# Mutating a minibinder against macrocin O-methyltransferase

The target is macrocin O-methyltransferase from Actinomycetes.

Target sequence: MARSLQDALASFRIKSKVAIAKVGVDSRRLDTLVNLPKIETWRREHVPAGTPAFDERTAMYDHVHAELIGDAAIDYLEFGVFQGDSIRHWSSLNKNPESRFFGFDSFEGLPEDWKRFDGQMVKAHFDVDGVLPDIDDDRVSFVPGWFQHTLDSFLEKFEPQGQLVVHVDSDLYSSALYVLTRLDALLVPGTIVVFDEFSSVLNEFQALDNYCSAYMREYDVLASAWHYFGHLAIRMR

Starting binder sequence: SGYYTSEDFNKFYIDQILDTLEEWVRDYGHKLSKETLNEMKDLAEFIQNNQKITEEQEEQISELIERIEEELS

In silico complex, binder last:
Amino acid sequence: MARSLQDALASFRIKSKVAIAKVGVDSRRLDTLVNLPKIETWRREHVPAGTPAFDERTAMYDHVHAELIGDAAIDYLEFGVFQGDSIRHWSSLNKNPESRFFGFDSFEGLPEDWKRFDGQMVKAHFDVDGVLPDIDDDRVSFVPGWFQHTLDSFLEKFEPQGQLVVHVDSDLYSSALYVLTRLDALLVPGTIVVFDEFSSVLNEFQALDNYCSAYMREYDVLASAWHYFGHLAIRMR
Amino acid sequence: SGYYTSEDFNKFYIDQILDTLEEWVRDYGHKLSKETLNEMKDLAEFIQNNQKITEEQEEQISELIERIEEELS
């Protein structure tokens, strides 16, 4: 007799836990597999039928910007910049001269004292031996260092001016959770939050779920992209 | 663009299982018997070709985990 996928997952979970306890195999991959059904349960509870799913994240960004932002000024905060593809895309989408774009990343390769420079922003087109993305836009700045070290100092000086857009691009649960909780007071209704690896169930998915439970927050799902909720856009309530 | 359904979750879950098998071959394959590696390959091919996990594959995965445990001990 064929069993439902959820019945199969429950059986697999029990057997996998016994095997993991005996051998010490890296349990993160198995924990991911047994927790994946949480995303499907979440989809059924939070994602209305017809919510768009795009092939590429840039199409999702374009959609959200066109539908909810248009010509409005934004304050865009990106946590996890890498080569700057996302922050470059967002800054090219929104041409309002009052918009501001802040990229937070450790930027491996920077001298140590740069990373602790009191949350000082670095304009995007200042080249620091190619360590920072080269973005020719005076509205774009980078905040070098670990989020846990730089965000507090940044927030002491930051005065929100435009519609807030937050991009969470953290590989780690702890970093994603830290960003959401530290920004909670700024995540007012209408704030757009974008996730870059949402279906990483133990990381960004779990961080959003735990944050919302702990802070009693709700949101609307706007769109997703790539595979099965690889990228997600939400609007805070 | 479209939207996601339960069928899309099933495809995503299968892909995650296949990625897991590939990762185990990469990370543990040098410590595993040829028979275990061949079984991992055959299972992955069957799942990929049939796009579903039956009670038989669930049992195979469980037995495979136990065999990997014994061989890594």

All structures and outcomes here are computed predictions, and none has been confirmed by experiment.

1. Problem: What happens when the binder's first helix takes two mutations, Phe12 to Trp and Gln16 to Lys? Solution: Predicted binding is improved, and both are kept. Trp12 retains the contacts with target Leu36, Ser199 and Tyr228 and adds Ile39 and His227, while Lys16 lies against Leu36 as glutamine did. Elsewhere, binder Asp8 gains a hydrogen bond to target His227, and binder Thr20 loses one to target Arg29. The larger ring may fill its site better, but neither mutation is tested alone.

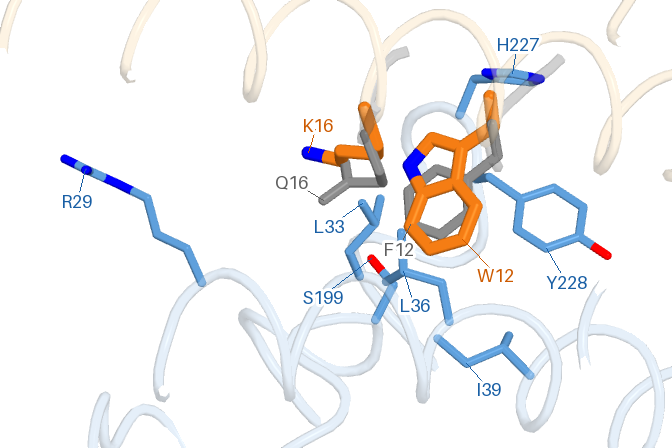
Phe12 to Trp and Gln16 to Lys near target Leu36, Ile39 and Tyr228, with old side chains gray, new ones orange and target residues blue. The close-ups each come from a single predicted structure, whose polar contacts are dashed; the discussion ignores those that don't recur across predictions.

2. Problem: How does the binder fare with Ser6 to Asp, early in the first helix? Solution: Predicted affinity decreases, so serine stays. Ser6 hydrogen-bonds to target Glu40 and Arg43. Aspartate forms salt bridges with target Arg43 and Arg44 but puts a negative charge beside Glu40. A neutral hydroxyl probably suits this patch of mixed charges better.

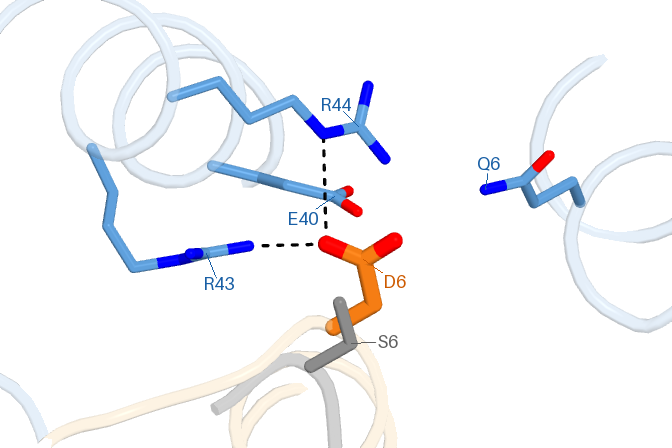
Ser6 to Asp, with target Glu40, Arg43 and Arg44.

3. Problem: What does Ile65 to Val do in the binder's third helix? Solution: The mutant is predicted to bind more tightly and becomes the best design so far. The binder repositions, and residue 65 trades target Phe12 for Leu30. Binder Phe9, Tyr13 and Ile17 gain contacts with target Ile39, Pro37 and Leu33, respectively, so the benefit may come from the overall seating.

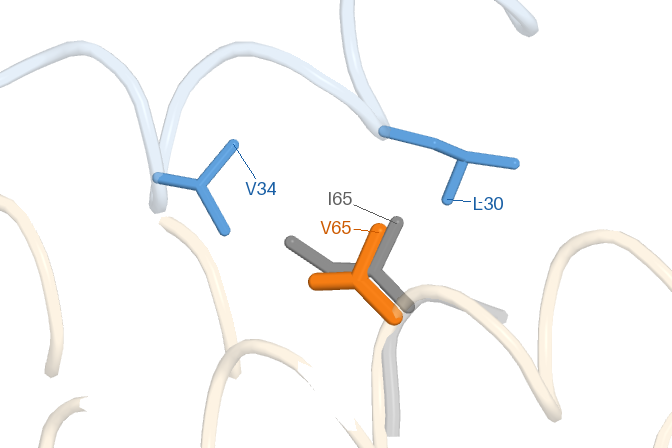
Ile65 to Val, with target Leu30 and Val34.

4. Problem: What follows from Tyr28 to His in the binder's first helix? Solution: Predicted binding is greatly reduced, and tyrosine is retained. Residue 28 moves from target Leu30 to Val25 as the binder shifts, and binder Trp24 loses target Leu30 and Leu33. The smaller, more polar ring may hold this hydrophobic stretch less well, despite new contacts elsewhere.

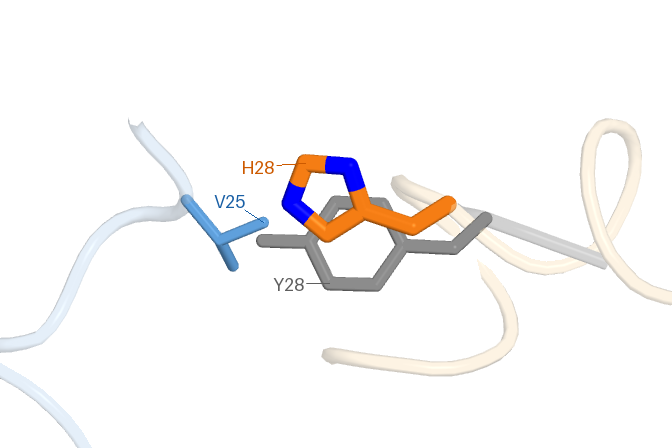
Tyr28 to His, with target Val25.

5. Problem: How does the binder respond to Ile68 to Tyr in its third helix? Solution: The mutant underperforms in silico and is dropped. Ile68 rests against target Leu30, whereas tyrosine finds no lasting partner. The binder moves, and its Trp24 and Tyr28 lose target Leu33 and Leu30, respectively, suggesting that the bulky ring fits poorly.

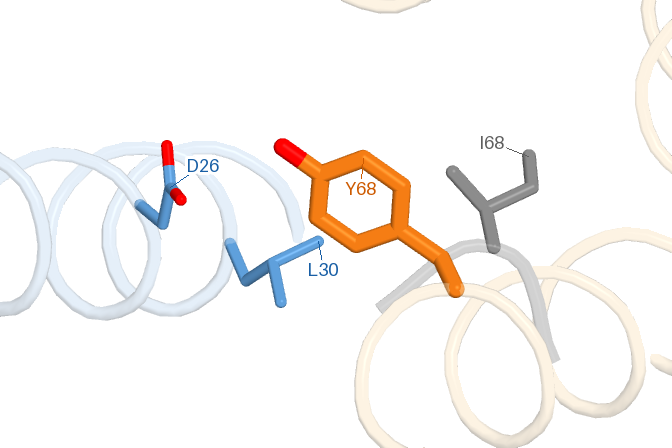
Ile68 to Tyr, with target Asp26 and Leu30.

6. Problem: What is the effect of Asp8 to Tyr in the binder's first helix? Solution: It is predicted to be strongly deleterious, so aspartate stays. Asp8 touches target His227 and Tyr228, and its backbone hydrogen-bonds to His227. The mutant cannot be placed reliably on the target, so crowding by the new ring is only a possible cause.

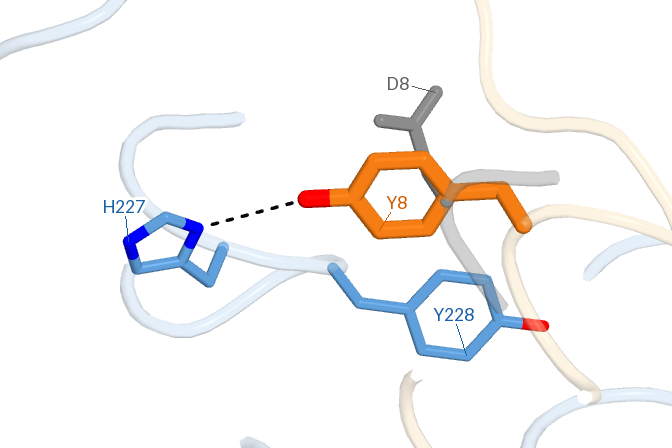
Asp8 to Tyr, with target His227 and Tyr228.

7. Problem: What about Thr20 to Tyr, farther along the same binder helix? Solution: The mutant is predicted to bind more weakly and is set aside. Tyrosine keeps threonine's contact with target Leu33 and adds Thr32, but binder Tyr28 loses target Leu30. The extra bulk may disturb packing two turns away.

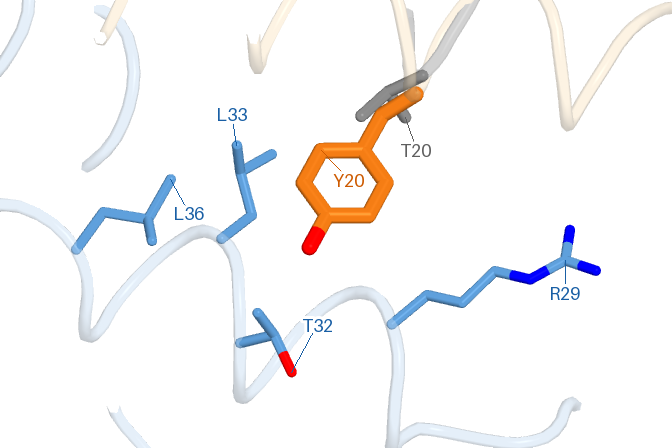
Thr20 to Tyr, with target Thr32 and Leu33.

8. Problem: How does Lys16 to Tyr, in the middle of that binder helix, compare? Solution: Predicted affinity decreases sharply, and lysine remains. Lys16 touches only target Leu36, while tyrosine also reaches Arg29, Thr32 and Leu33. However, the binder shifts, separating its Ser6, Phe9 and Tyr13 from target Arg44, Ile39 and Pro37, respectively. These losses appear to outweigh the local gain.

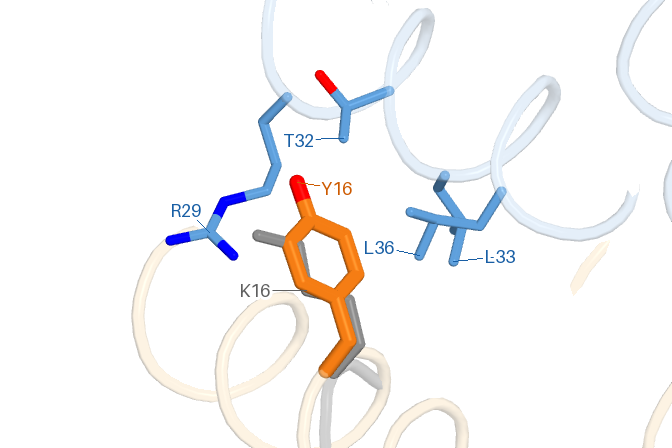
Lys16 to Tyr, with target Arg29, Thr32, Leu33 and Leu36.

9. Problem: What comes of Phe9 to Ala in the binder's first helix? Solution: Predicted binding is greatly reduced, so phenylalanine stays. Its ring sits among target Pro37, Ile39, Glu40 and Tyr228, a space that a methyl group probably cannot fill. No dependable bound arrangement emerges for the mutant.

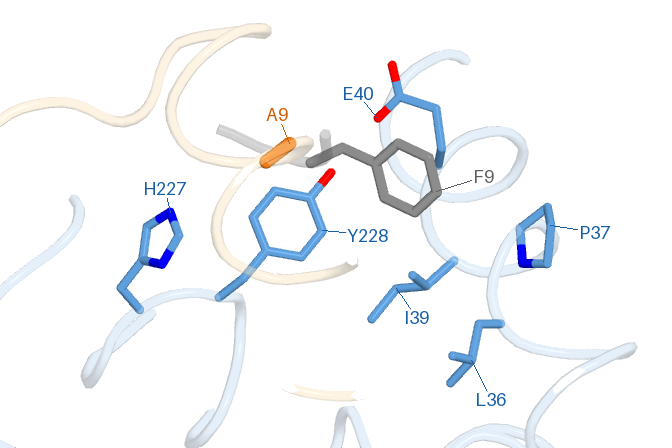
Phe9 to Ala, overlaid on the earlier complex, with target Pro37, Ile39, Glu40 and Tyr228.

10. Problem: What does Tyr4 to Asp do in the binder's N-terminal loop? Solution: The mutant underperforms badly in silico and is discarded. Tyr4 nestles against target Ala53, His227, Tyr228 and Phe229 and hydrogen-bonds to the His227 backbone. The mutant's placement is uncertain, but a short, charged side chain presumably supplies neither the ring's surface nor its reach.

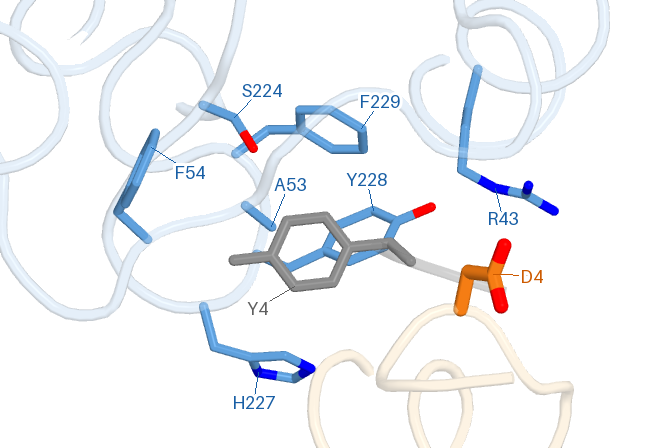
Tyr4 to Asp, overlaid on the earlier complex, with target Ala53, His227, Tyr228 and Phe229.

11. Problem: How does the binder fare with Leu21 to Thr in its first helix? Solution: Predicted affinity decreases, and leucine is kept. Leu21 meets target Leu33, while the shorter, more polar threonine makes no consistent contact. As the binder moves, its Tyr13 gains contacts but its Trp24 loses target Leu30 and Leu33. Poorer hydrophobic packing is a plausible cause.

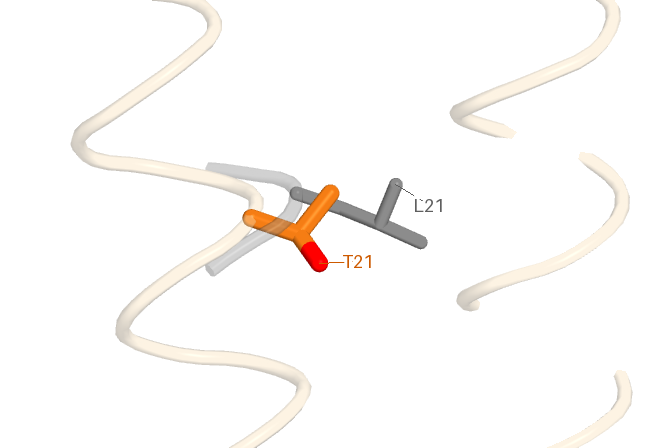
Leu21 to Thr, with no target residue near enough to draw.

12. Problem: What happens with Asp27 to Glu, late in the same binder helix? Solution: Predicted binding is essentially unchanged, and the best design so far keeps aspartate. Either acid forms a salt bridge with target Arg29, whose flexible side chain seems to accommodate both lengths.

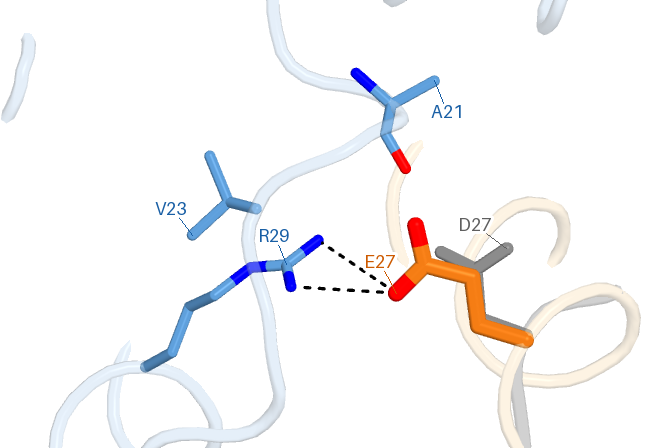
Asp27 to Glu, with target Ala21, Val23 and Arg29.

13. Problem: What is the effect of Ile17 to Val in the binder's first helix? Solution: The mutation is predicted to be beneficial and is carried forward. Valine is slightly smaller but still hydrophobic, and both residues touch target Leu33. The contacts do not explain the gain.

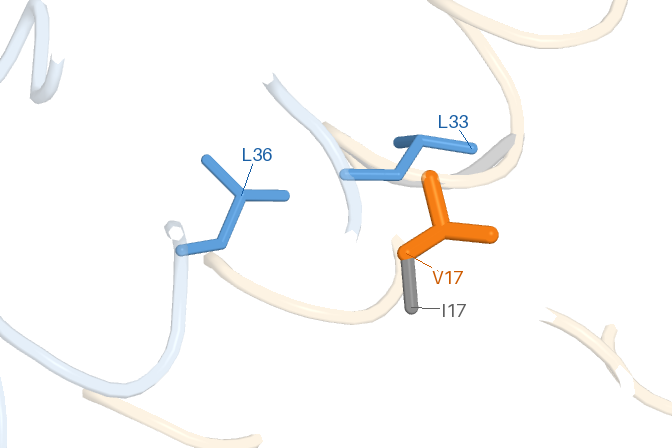
Ile17 to Val, with target Leu33 and Leu36.

14. Problem: How does the binder respond to Met40 to Ile in its second helix? Solution: It is predicted to bind much more weakly, so methionine stays. Neither residue touches the target consistently, yet binder Glu23 and Tyr28 lose packing against target Arg29, and Tyr28 also leaves target Leu30. The branched side chain may act indirectly, by altering how the binder's helices fit together.

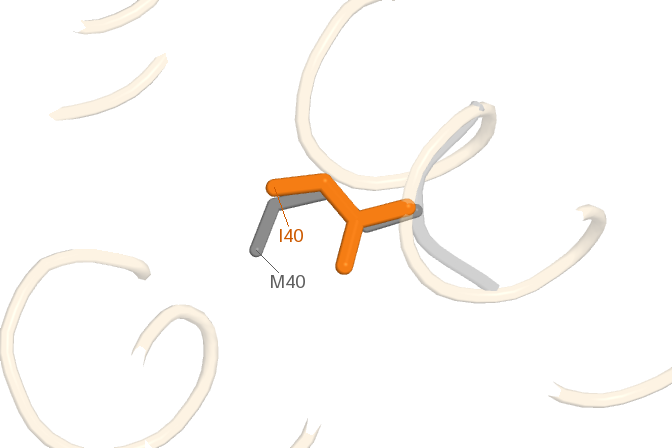
Met40 to Ile, with no target residue near enough to draw.

15. Problem: What results from pairing Ser6 to Asp with Glu58 to Lys, in the binder's first and third helices? Solution: Predicted affinity decreases steeply, and the pair is rejected. Asp6 again replaces serine's hydrogen bonds with salt bridges to target Arg43 and Arg44, close to the like charge of Glu40. Lys58 reaches target Pro37, where glutamate had no regular partner, and binder Trp12 loses target Ser199. Mutant 2 suggests that Asp6 contributes to the loss.

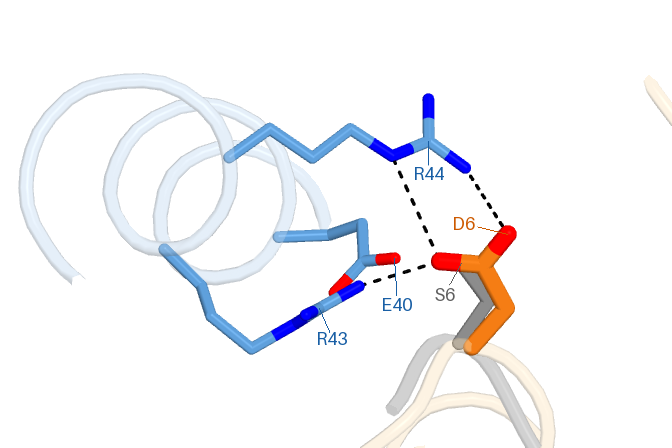
Ser6 to Asp in the double mutant, with target Glu40, Arg43 and Arg44.

16. Problem: What does Ile61 to Val do in the binder's third helix? Solution: Predicted binding is reduced, so isoleucine remains. Both residues touch target Leu33, although binder Tyr28 loses target Arg29. That small difference offers no clear explanation.

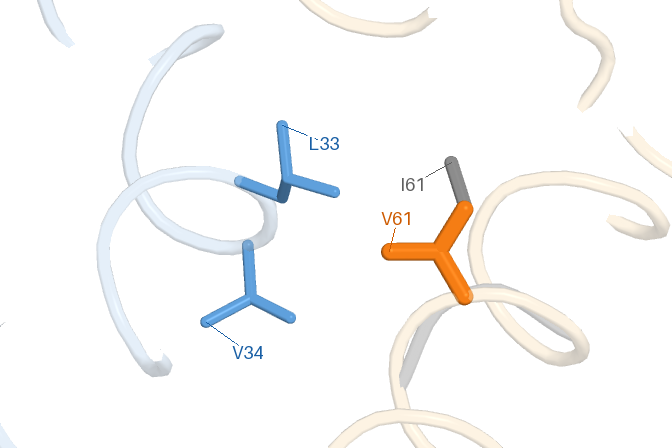
Ile61 to Val, with target Leu33 and Val34.

17. Problem: How does the binder fare with Glu58 to Lys alone? Solution: The mutant outperforms the best design so far in silico and replaces it. Neither residue holds a lasting target contact, but the binder settles differently. Its Phe9 trades target Ile39 for Leu36, its Tyr13 gains target Leu5 and Leu9, and its Val17 leaves target Leu33. The charge reversal probably acts indirectly, and the result points further to Asp6 as the liability in mutant 15.

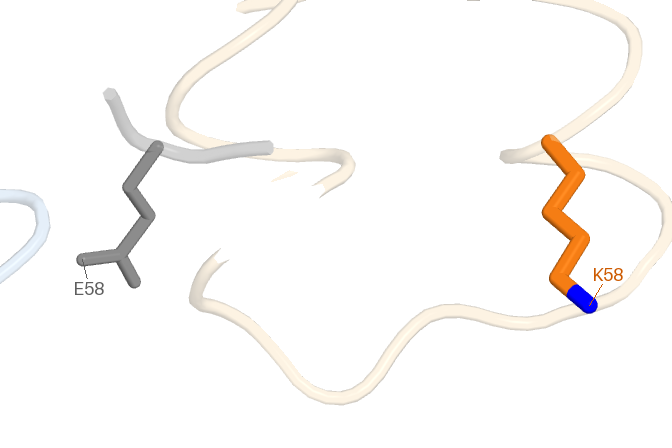
Glu58 to Lys, with no target residue near enough to draw.

18. Problem: What follows from Phe9 to Glu together with Tyr13 to His in the binder's first helix? Solution: The pair is predicted to be strongly deleterious and is not kept. Phe9 contacts target Leu36, Pro37, Glu40 and Tyr228, while Tyr13 covers target Leu5, Leu9, Leu36 and Pro37 and hydrogen-bonds to the Leu33 backbone. The mutant has no trustworthy placement. More polar residues probably suit this largely hydrophobic surface poorly, though the two effects cannot be separated.

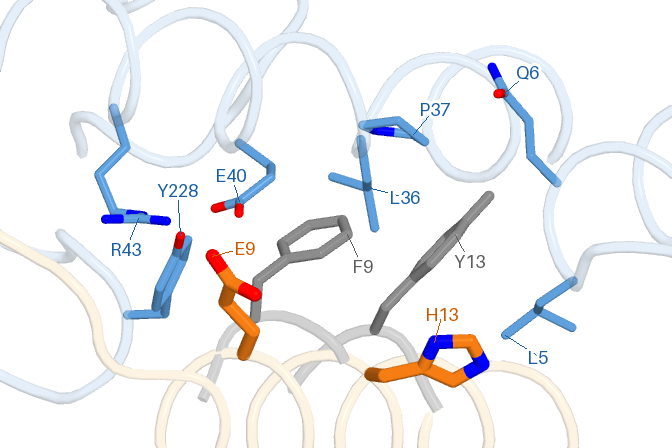
Phe9 to Glu and Tyr13 to His, overlaid on the earlier complex, with target Leu5, Leu36, Pro37, Glu40 and Tyr228.

The best design overall is mutant 17, which carries Phe12 to Trp, Gln16 to Lys, Ile17 to Val, Glu58 to Lys and Ile65 to Val. Its interface is modelled with confidence, and it is predicted to bind far more tightly than the starting binder.

Final binder sequence: SGYYTSEDFNKWYIDKVLDTLEEWVRDYGHKLSKETLNEMKDLAEFIQNNQKITEEQKEQISELVERIEEELS

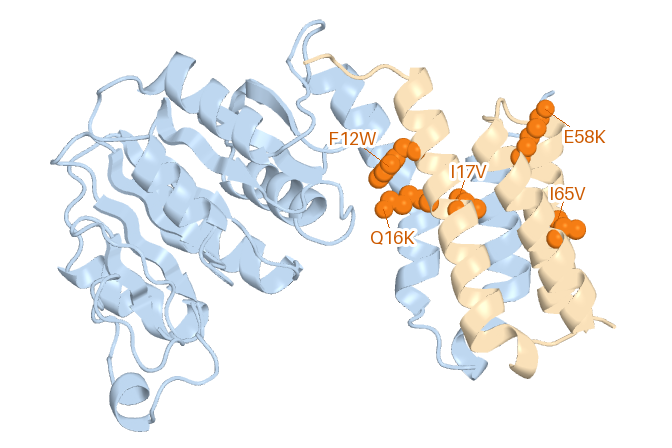
The final complex, with the target pale blue, the binder pale orange and the side chains that differ from the start as orange spheres.

For this target, the predictions favor aromatic residues along the binder's opening loop and first helix. Tyr4 lies against the target loop from His227 to Phe229, Phe9, Trp12 and Tyr13 surround target Leu36, and Trp24 and Tyr28 cover the area around target Val25. Trp12 is supported only in combination with Lys16. Among the binder's polar positions, the predictions prefer neutral Ser6 beside target Glu40 and Arg43, and accept either acid at position 27.

Elsewhere in the binder they favor Val17, Leu21, Met40, Lys58, Ile61, Val65 and Ile68, several of which may act through the seating of the helices. They argue against small or more polar replacements for the rings at positions 4, 9 and 28, aspartate at position 6, and tyrosine at positions 8, 16, 20 or 68, even where it adds local contacts.